Fitting a helical minibinder to a basic helix-turn-helix surface

A surface rich in arginine and lysine poses a particular problem for a binder. It invites salt bridges, but its long, flexible side chains are well solvated, and each buried charge or polar group must find a partner that repays the loss of water. The target here, a helix-turn-helix protein from Akkermansia glycaniphila, presents such a surface, interspersed with neutral polar groups and a few nonpolar ones.

Target sequence: MKKGQNIIGAQVRKRRNQLHLSQNRFATSCQLNGWQLSRETLSKIEAGLRCVTDAETLFLSQMLSCPVNYLMEGAQHDNILQAMRHSRDTGDGTAEHLEHDA

Starting binder, a 93-residue minibinder: SEEEKMAILEALYDAMSAVIKSLLKEVAGELSEEDRDELEDALNNIKLDAIEEAQDIVDEEDAEEMMEALERAFDEFVRQARATVREYLRRRQ

Predicted structure:
């Protein structure tokens, strides 16, 4: 994932495939454990087209039986900055009190 | 602009998602629930691979060349998706 709204999507996809879980089956497992995650939303997370919170990241690491650091691997500095910008744009909508989003 | 590149990727993702939804509708009732789930997963993997490749395409400086490459990538996605559907149907027949 080179550009996106999160930095974990590529590793989520990679780990899910290592476990031989379809998106539907993994999403169902998440739902049974308390997060009403649709397959569509999971797919957007994996594509980097949806922001993820720290809590969601931890939840995913637990469901994928991997450390959070595994999900963060490979993130490049520019990808991190892009995810931070999208989080600010969708999160609070506070204008440039975000200022310095660089 | 990075915002324009992101919007292009989102539009491409949505278009590919619509194609997958249409293909799955065409085979509704032709596959077991388990085989449909496997097909859906396979089609979404093709989509995600195509989106990953498109991230390099949107960095192309020549807008005309970029748009032509995006069109080819979408057409290739559709071709691959249809081939995958045919494969799953053939396995069940």
């Amino acid at each position: 994932m080179k550009k996106g709204q999160n930095i974990i999507g590529a590793q989520v996809r990679k780990r899910r495939n290592q476990l031989h879980l379809s998106q539907n089956r993994f999403a169902t497992s998440c739902q049974l454990n308390g997060w009403q995650l649709s397959r569509e939303t999971l797919s957007k997370i994996e594509a980097g087209l949806r922001c993820v919170t720290d809590a969601e990241t931890l939840f995913l690491s637990q469901m994928l039986s991997c450390p959070v650091n595994y999900l963060m691997e490979g993130a490049q500095h520019d990808n991190i900055l892009q995810a931070m910008r999208h989080s600010r744009d969708t999160g609070d909508g506070t204008a440039e009190h975000l200022e310095h989003d660089a | 602009s990075e915002e324009e590149k992101m919007a292009i990727l989102e539009a491409l993702y949505d278009a590919m998602s619509a194609v997958i939804k249409s293909l799955l509708k065409e085979v509704a009732g032709e596959l077991s629930e388990e085989d449909r789930d496997e097909l859906e997963d396979a089609l979404n993997n093709i989509k995600l691979d195509a989106i990953e490749e498109a991230q390099d395409i949107v960095d192309e400086e020549d807008a005309e060349e970029m748009m032509e490459a995006l069109e080819r990538a979408f057409d290739e996605f559709v071709r691959q998706a249809r081939a995958t559907v045919r494969e799953y149907l053939r396995r069940r027949q």

All structures, and all gains, losses and ties described here, are computed estimates rather than measurements.

The binder's first helix lies against the target's N-terminal loop and the stretch from S43 to L49. Its second helix runs past the target's R13, R16, R25 and R39. Each trial makes one or more swaps in the current lead, initially the starting binder, and is compared with it.

The model suggests that E2D/Y13L, the first trial, leaves affinity lower than before. Binder Y13 hydrogen-bonds to target S43 and the K44 backbone while resting against K44, A47 and L49. Leucine keeps only the packing with K44 and L49. The shortened binder D2 gives up a salt bridge to target K3 and a hydrogen bond to Q82. Binder E10 gains a bridge to target K44, but the polar losses, which extend to the second helix, seem to outweigh it.

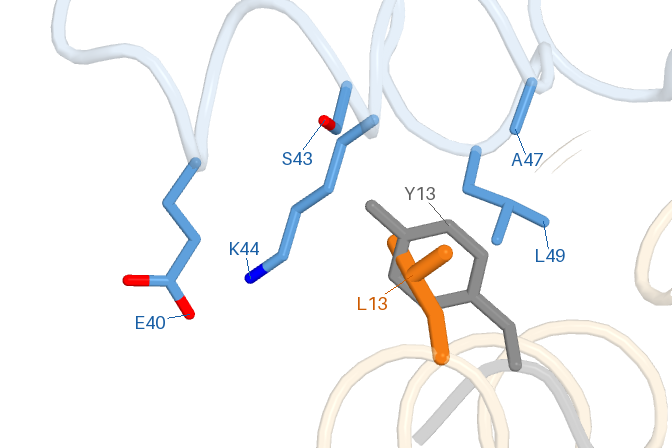
Y13L beside target S43, K44, A47 and L49, with the old side chain in gray, the new one in orange and target residues in blue. The close-ups each come from a single predicted structure, whose polar contacts are dashed; only those that persist from model to model count as bonds in the text.

Variant E2R/E10G, assessed against the target, shows a predicted loss in affinity. Binder R2 trades the glutamate's links to target K3 and Q82 for a position near the like charge of R85. Glycine at binder position 10 removes a hydrogen bond to target Q5 and is also a poor helix former. Either swap could be responsible.

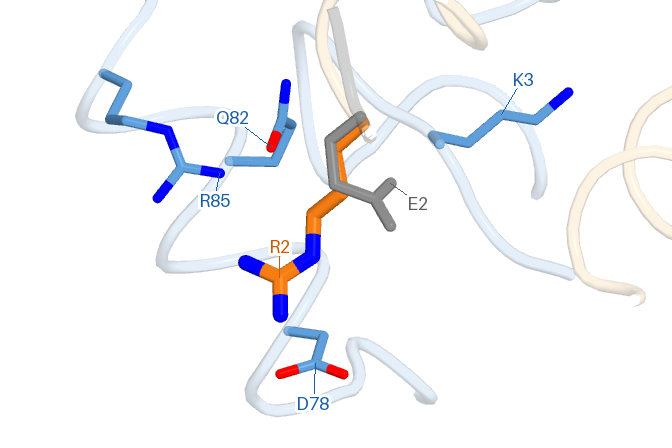
E2R among target K3, Q82 and R85.

Our model suggests that D41L/Q55E greatly hinders recognition of the target, and it finds no reliable binding mode. In the current lead, binder D41 pairs with target R16, lies against S22 and hydrogen-bonds to the Q23 backbone, while binder Q55 bonds to the backbone of target K2 and K3. Leucine's side chain cannot hydrogen-bond, and glutamate cannot donate to a backbone carbonyl, so both sites may suffer.

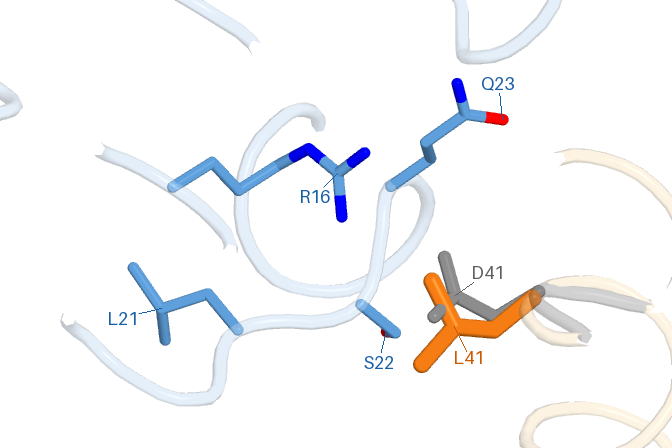
D41L, laid onto the earlier design's pose, near target R16, S22 and Q23.

Once D41T/N45E is made, the predicted interaction is severely undermined, and the binder's placement becomes uncertain. Binder N45 normally hydrogen-bonds to target R13. Glutamate offers a complementary charge but may be too long, while the branched threonine may fit poorly where D41 meets target S22 and Q23. The two effects cannot be separated.

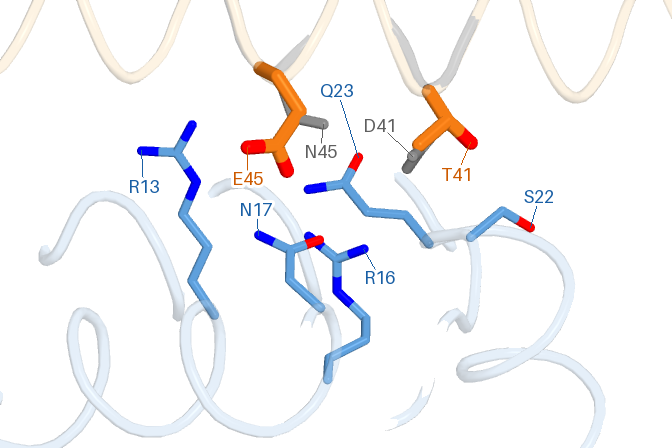
D41T/N45E, overlaid on the earlier pose, with target R13, R16, S22 and Q23.

The modelled interface for Y13H is likely better than that of the current lead. Histidine keeps the hydrogen bond to target S43 and the packing against K44 and L49, though it lets go of A47 and the K44 backbone. Binder E10 and D14 both gain salt bridges to target K44. A compact polar ring plausibly lets these acids approach while preserving the bond that leucine could not make. Y13H becomes the current lead.

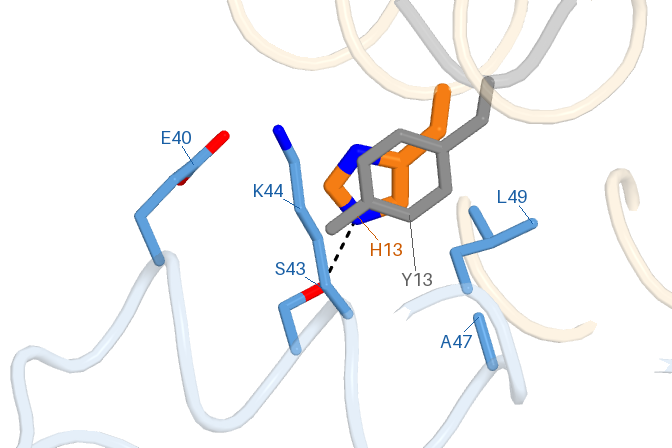
Y13H next to target S43, K44, A47 and L49.

L48A/I51A appears in the prediction to impair binding badly, leaving no dependable arrangement of the two chains. Binder L48 lies against target R13 and A47, whereas binder I51 only grazes A47. Two alanines probably leave a hollow in this small nonpolar patch, and the contacts point to the leucine as the larger loss without proving it.

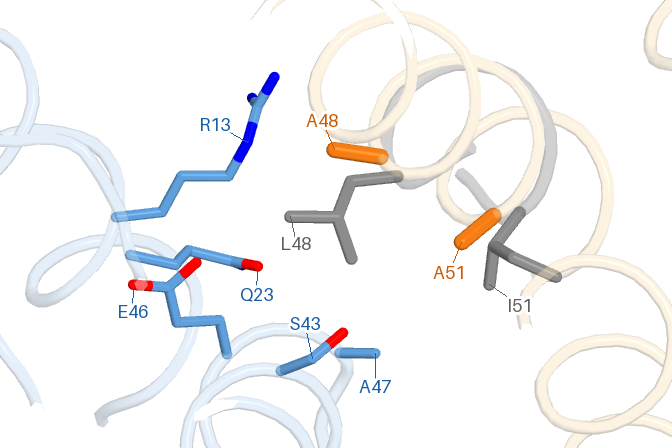
L48A/I51A facing target R13, E46 and A47.

The model suggests that Q55N leaves affinity about where it was. In the current lead, binder Q55 hydrogen-bonds to the backbone of target K3, and the shorter amide does the same. The site seems tolerant of a small change in reach, and the swap is not kept.

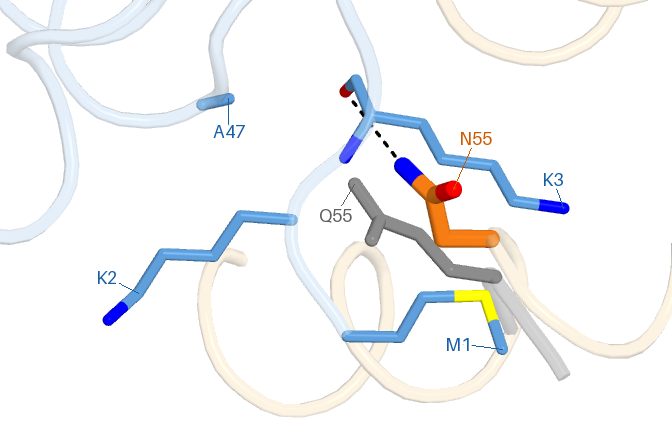
Q55N near target K2, K3 and A47.

Variant H13D/D37E/K47L shows a large computed loss in affinity. Binder D13 no longer bonds to target S43 or packs against K44, and binder E10 loses its bridge to that lysine. Binder E37 still pairs with target R25 but forfeits the aspartate's hydrogen bonds to S22 and N24. Leucine at binder position 47 removes another bond to target S43. The added negative charge evidently does not make up for this dismantled network.

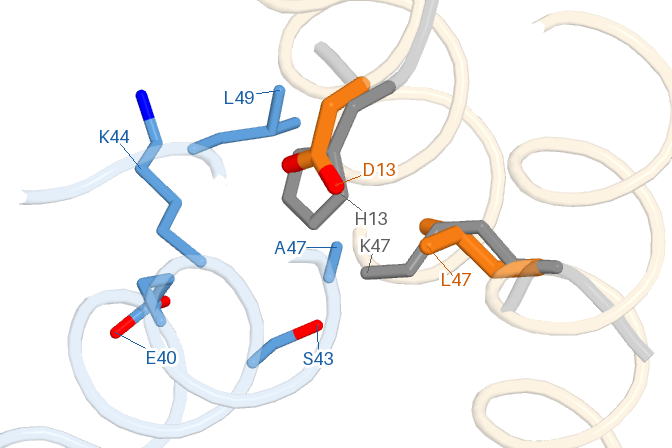
H13D/K47L around target S43, K44 and L49.

Our model suggests that E3T/S17I/D37K strongly hinders recognition, and no convincing complex emerges. Removing binder E3 should ease a repulsion with target D89, but isoleucine cannot keep binder S17's hydrogen bond to target E40. D37K also puts a positive charge where an acid paired with target R25, a plausible though unisolated cause.

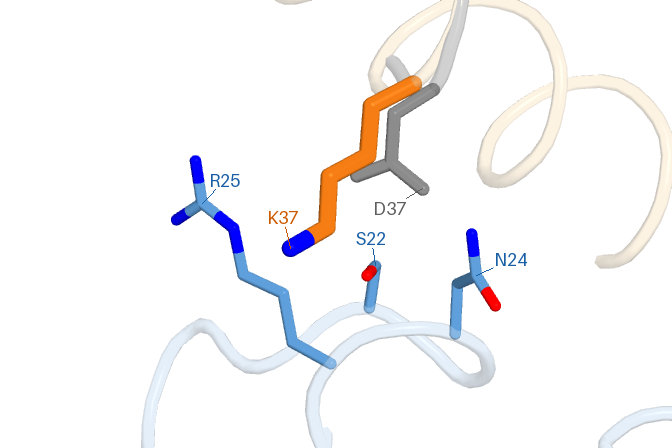
D37K, placed on the earlier pose, beside target S22, N24 and R25.

Once K47D/D59Q is made, the predicted interaction is much weakened and the docking is unresolved. Binder K47 had been hydrogen-bonding to target S43, and binder D59 pairing with target K3. A short aspartate may miss the serine while bringing negative charge near target E40, and neutral glutamine cannot form the salt bridge.

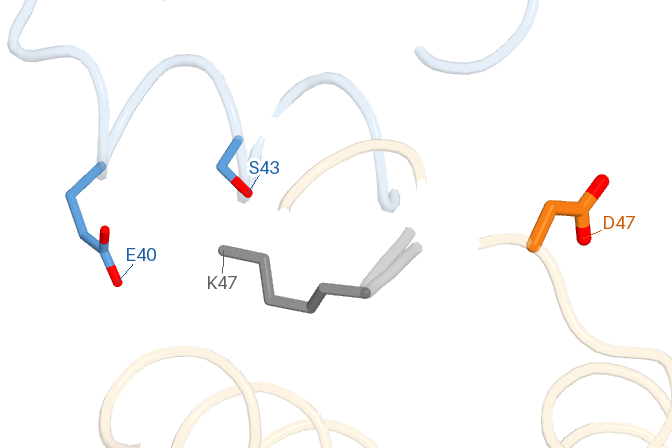
K47D, superposed on the earlier pose, with target E40 and S43.

The modelled interface for L48T is likely worse than that of the current lead. Threonine still touches target R13 but no longer reaches A47. This lone swap shows that binder position 48 matters in its own right and, together with the alanine variant, suggests that it needs enough nonpolar bulk to span both partners.

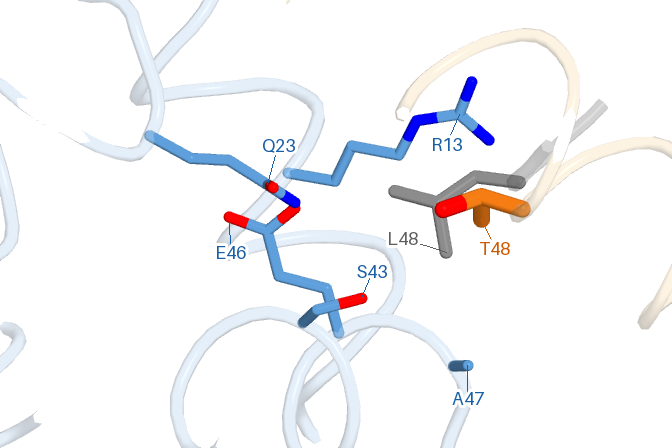
L48T with target R13, E46 and A47.

E2Q/D14T/E40W appears to impair predicted binding severely, with no trustworthy placement for the binder. Binder E2 makes only a glancing contact with target Q82 in the current lead, but binder D14 pairs with target K44 and binder E40 with target R39. Removing both bridges while introducing a bulky indole is a likely explanation.

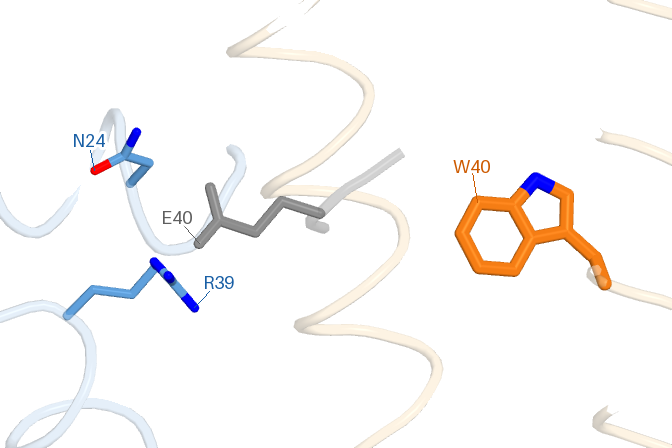
E40W in the binder, set on the earlier pose, near target N24 and R39.

The model suggests that L9I/D37N/N44W leaves affinity far lower than before. Binder I9 packs against target L49, and binder W44 against R39 and S43, where the old residues made little contact. However, binder N37 holds none of the aspartate's links to target S22, N24 and R25, and binder D41 loses R16 and the Q23 backbone. The new packing and a bridge from binder E52 to target R13 seem poor compensation.

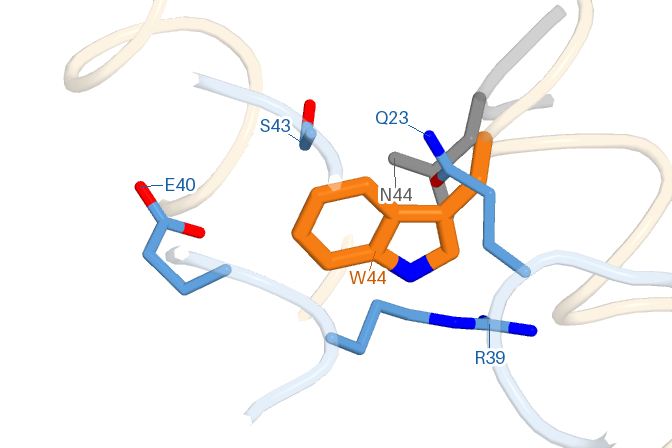
N44W beside target Q23, R39 and S43.

Variant E2D/Q55K shows a predicted gain in affinity. Binder D2 forms a salt bridge with target R85 in place of a marginal contact with Q82. Binder K55 keeps the hydrogen bond to the target K3 backbone, adds another to the A47 backbone and lies along K3. A long hydrogen-bond donor can thus apparently suit even a basic neighborhood. E2D also featured in the first, unfavorable trial, so context seems to matter, and neither swap can claim the gain alone. Both pass into the current lead.

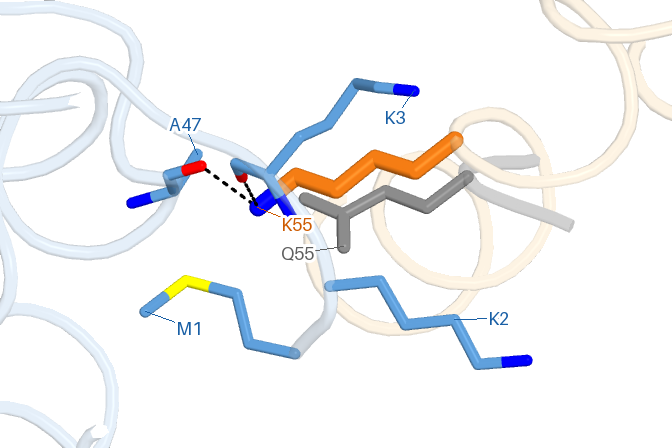
Q55K with target K2, K3 and A47.

Our model suggests that K5E/D41N/N45D enhances recognition. Binder E5 turns a repulsion with target K3 into a salt bridge. Binder D45 keeps its backbone hydrogen bond to target R13 and now pairs with that arginine's charge. Binder N41 surrenders the bridge to target R16 but retains S22 and the Q23 backbone. Set beside the leucine and threonine variants, this hints that shape and hydrogen bonding count for more than charge at position 41. All three swaps are carried forward, with the credit shared.

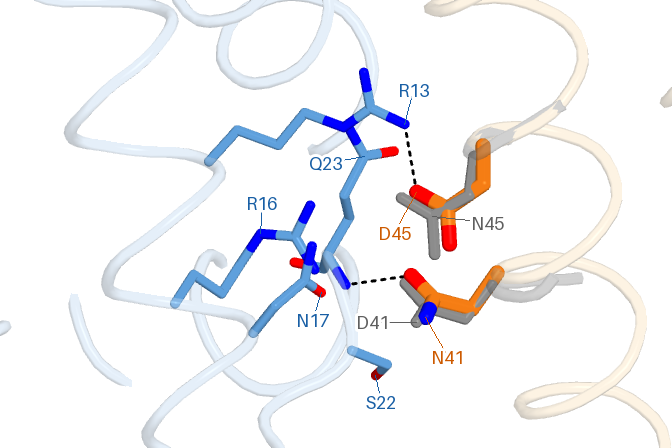
D41N/N45D facing target R13, R16, S22 and Q23.

Once E3L/M6L/N44D is made, the predicted interaction is undermined. Binder L3 removes the like-charge approach to target D89. Binder D44 replaces a hydrogen bond to target R39 with a salt bridge and adds bonds to Q23 and S43. Against this, binder L6 keeps target K3, G4 and H86 but loses Q5, and binder E40 loses its bond to target N24. These contacts do not readily explain the decline.

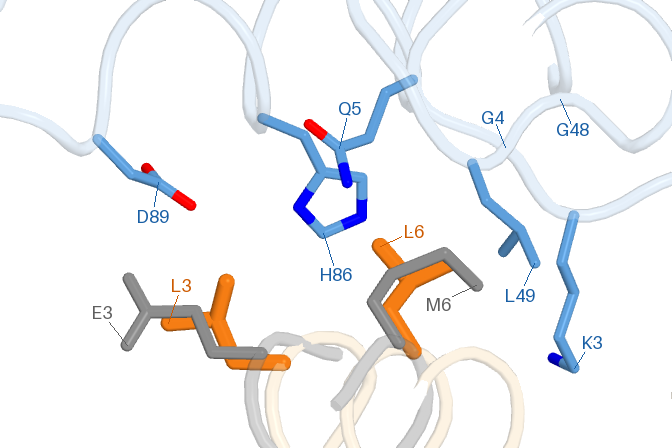
E3L/M6L among target K3, G4, Q5, H86 and D89.

The modelled interface for M6Y/E34N/D37H is likely far worse than that of the current lead, and its geometry cannot be assigned with confidence. A rigid tyrosine may not fit where binder M6 nestles among target K3, G4, Q5 and H86. Binder E34 merely brushes target R25, but histidine at binder position 37 removes the carboxylate that engages S22, N24 and R25 together.

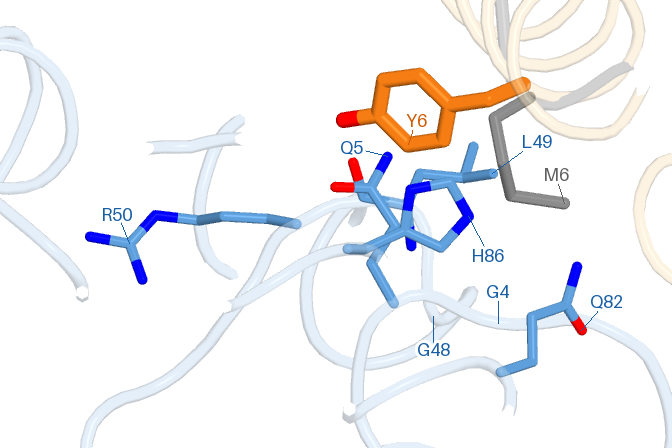
M6Y, mapped onto the earlier pose, near target G4, Q5, L49 and H86.

R92K appears to have essentially no effect on predicted binding. This position lies on the binder's third helix, and neither side chain makes a lasting contact with the target. The swap is not retained.

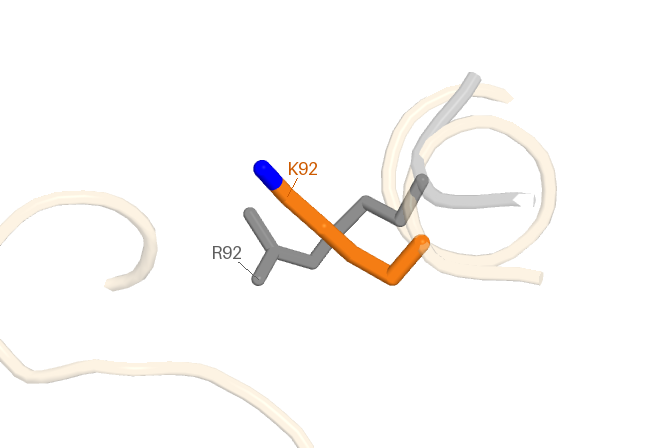
R92K, with no target residue close enough to be drawn.

The best design overall is therefore E2D/K5E/Y13H/D41N/N45D/Q55K, which is predicted to bind far better than the start and has a confidently modelled interface.

Final sequence: SDEEEMAILEALHDAMSAVIKSLLKEVAGELSEEDRDELENALNDIKLDAIEEAKDIVDEEDAEEMMEALERAFDEFVRQARATVREYLRRRQ

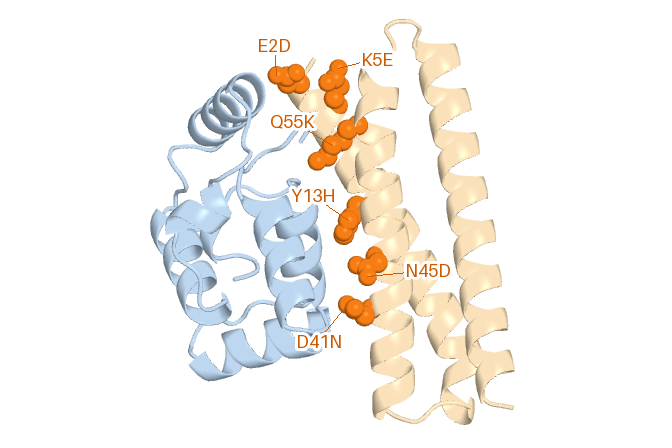
The final complex, with the target in pale blue, the binder in pale orange and side chains that differ from the start as orange spheres.

The predictions favor acids placed to meet particular basic groups on this target. Binder D2 meets target R85, binder E5 and D59 meet K3, binder E10 and D14 meet K44, binder E40 meets R39, and binder D45 and D49 meet R13. Binder D37 looks especially worth keeping, since it engages target S22, N24 and R25 at once. Every variant replacing it is predicted to fare far worse, although each carries other swaps too.

Between the charges, the favored binder has a compact polar ring at position 13 for target S43, K44 and L49, a short asparagine or aspartate at 41 for S22 and Q23, and a donor such as lysine at 55 for the target's backbone. Leucine at binder position 48 and flexible methionine at 6 provide packing. The clearest support, from single swaps, is for histidine at 13 and leucine at 48. The predictions discourage shrinking that leucine, facing the target's arginines with positive charge, trading polar networks for bulky nonpolar groups, and adding acids at the expense of existing hydrogen bonds.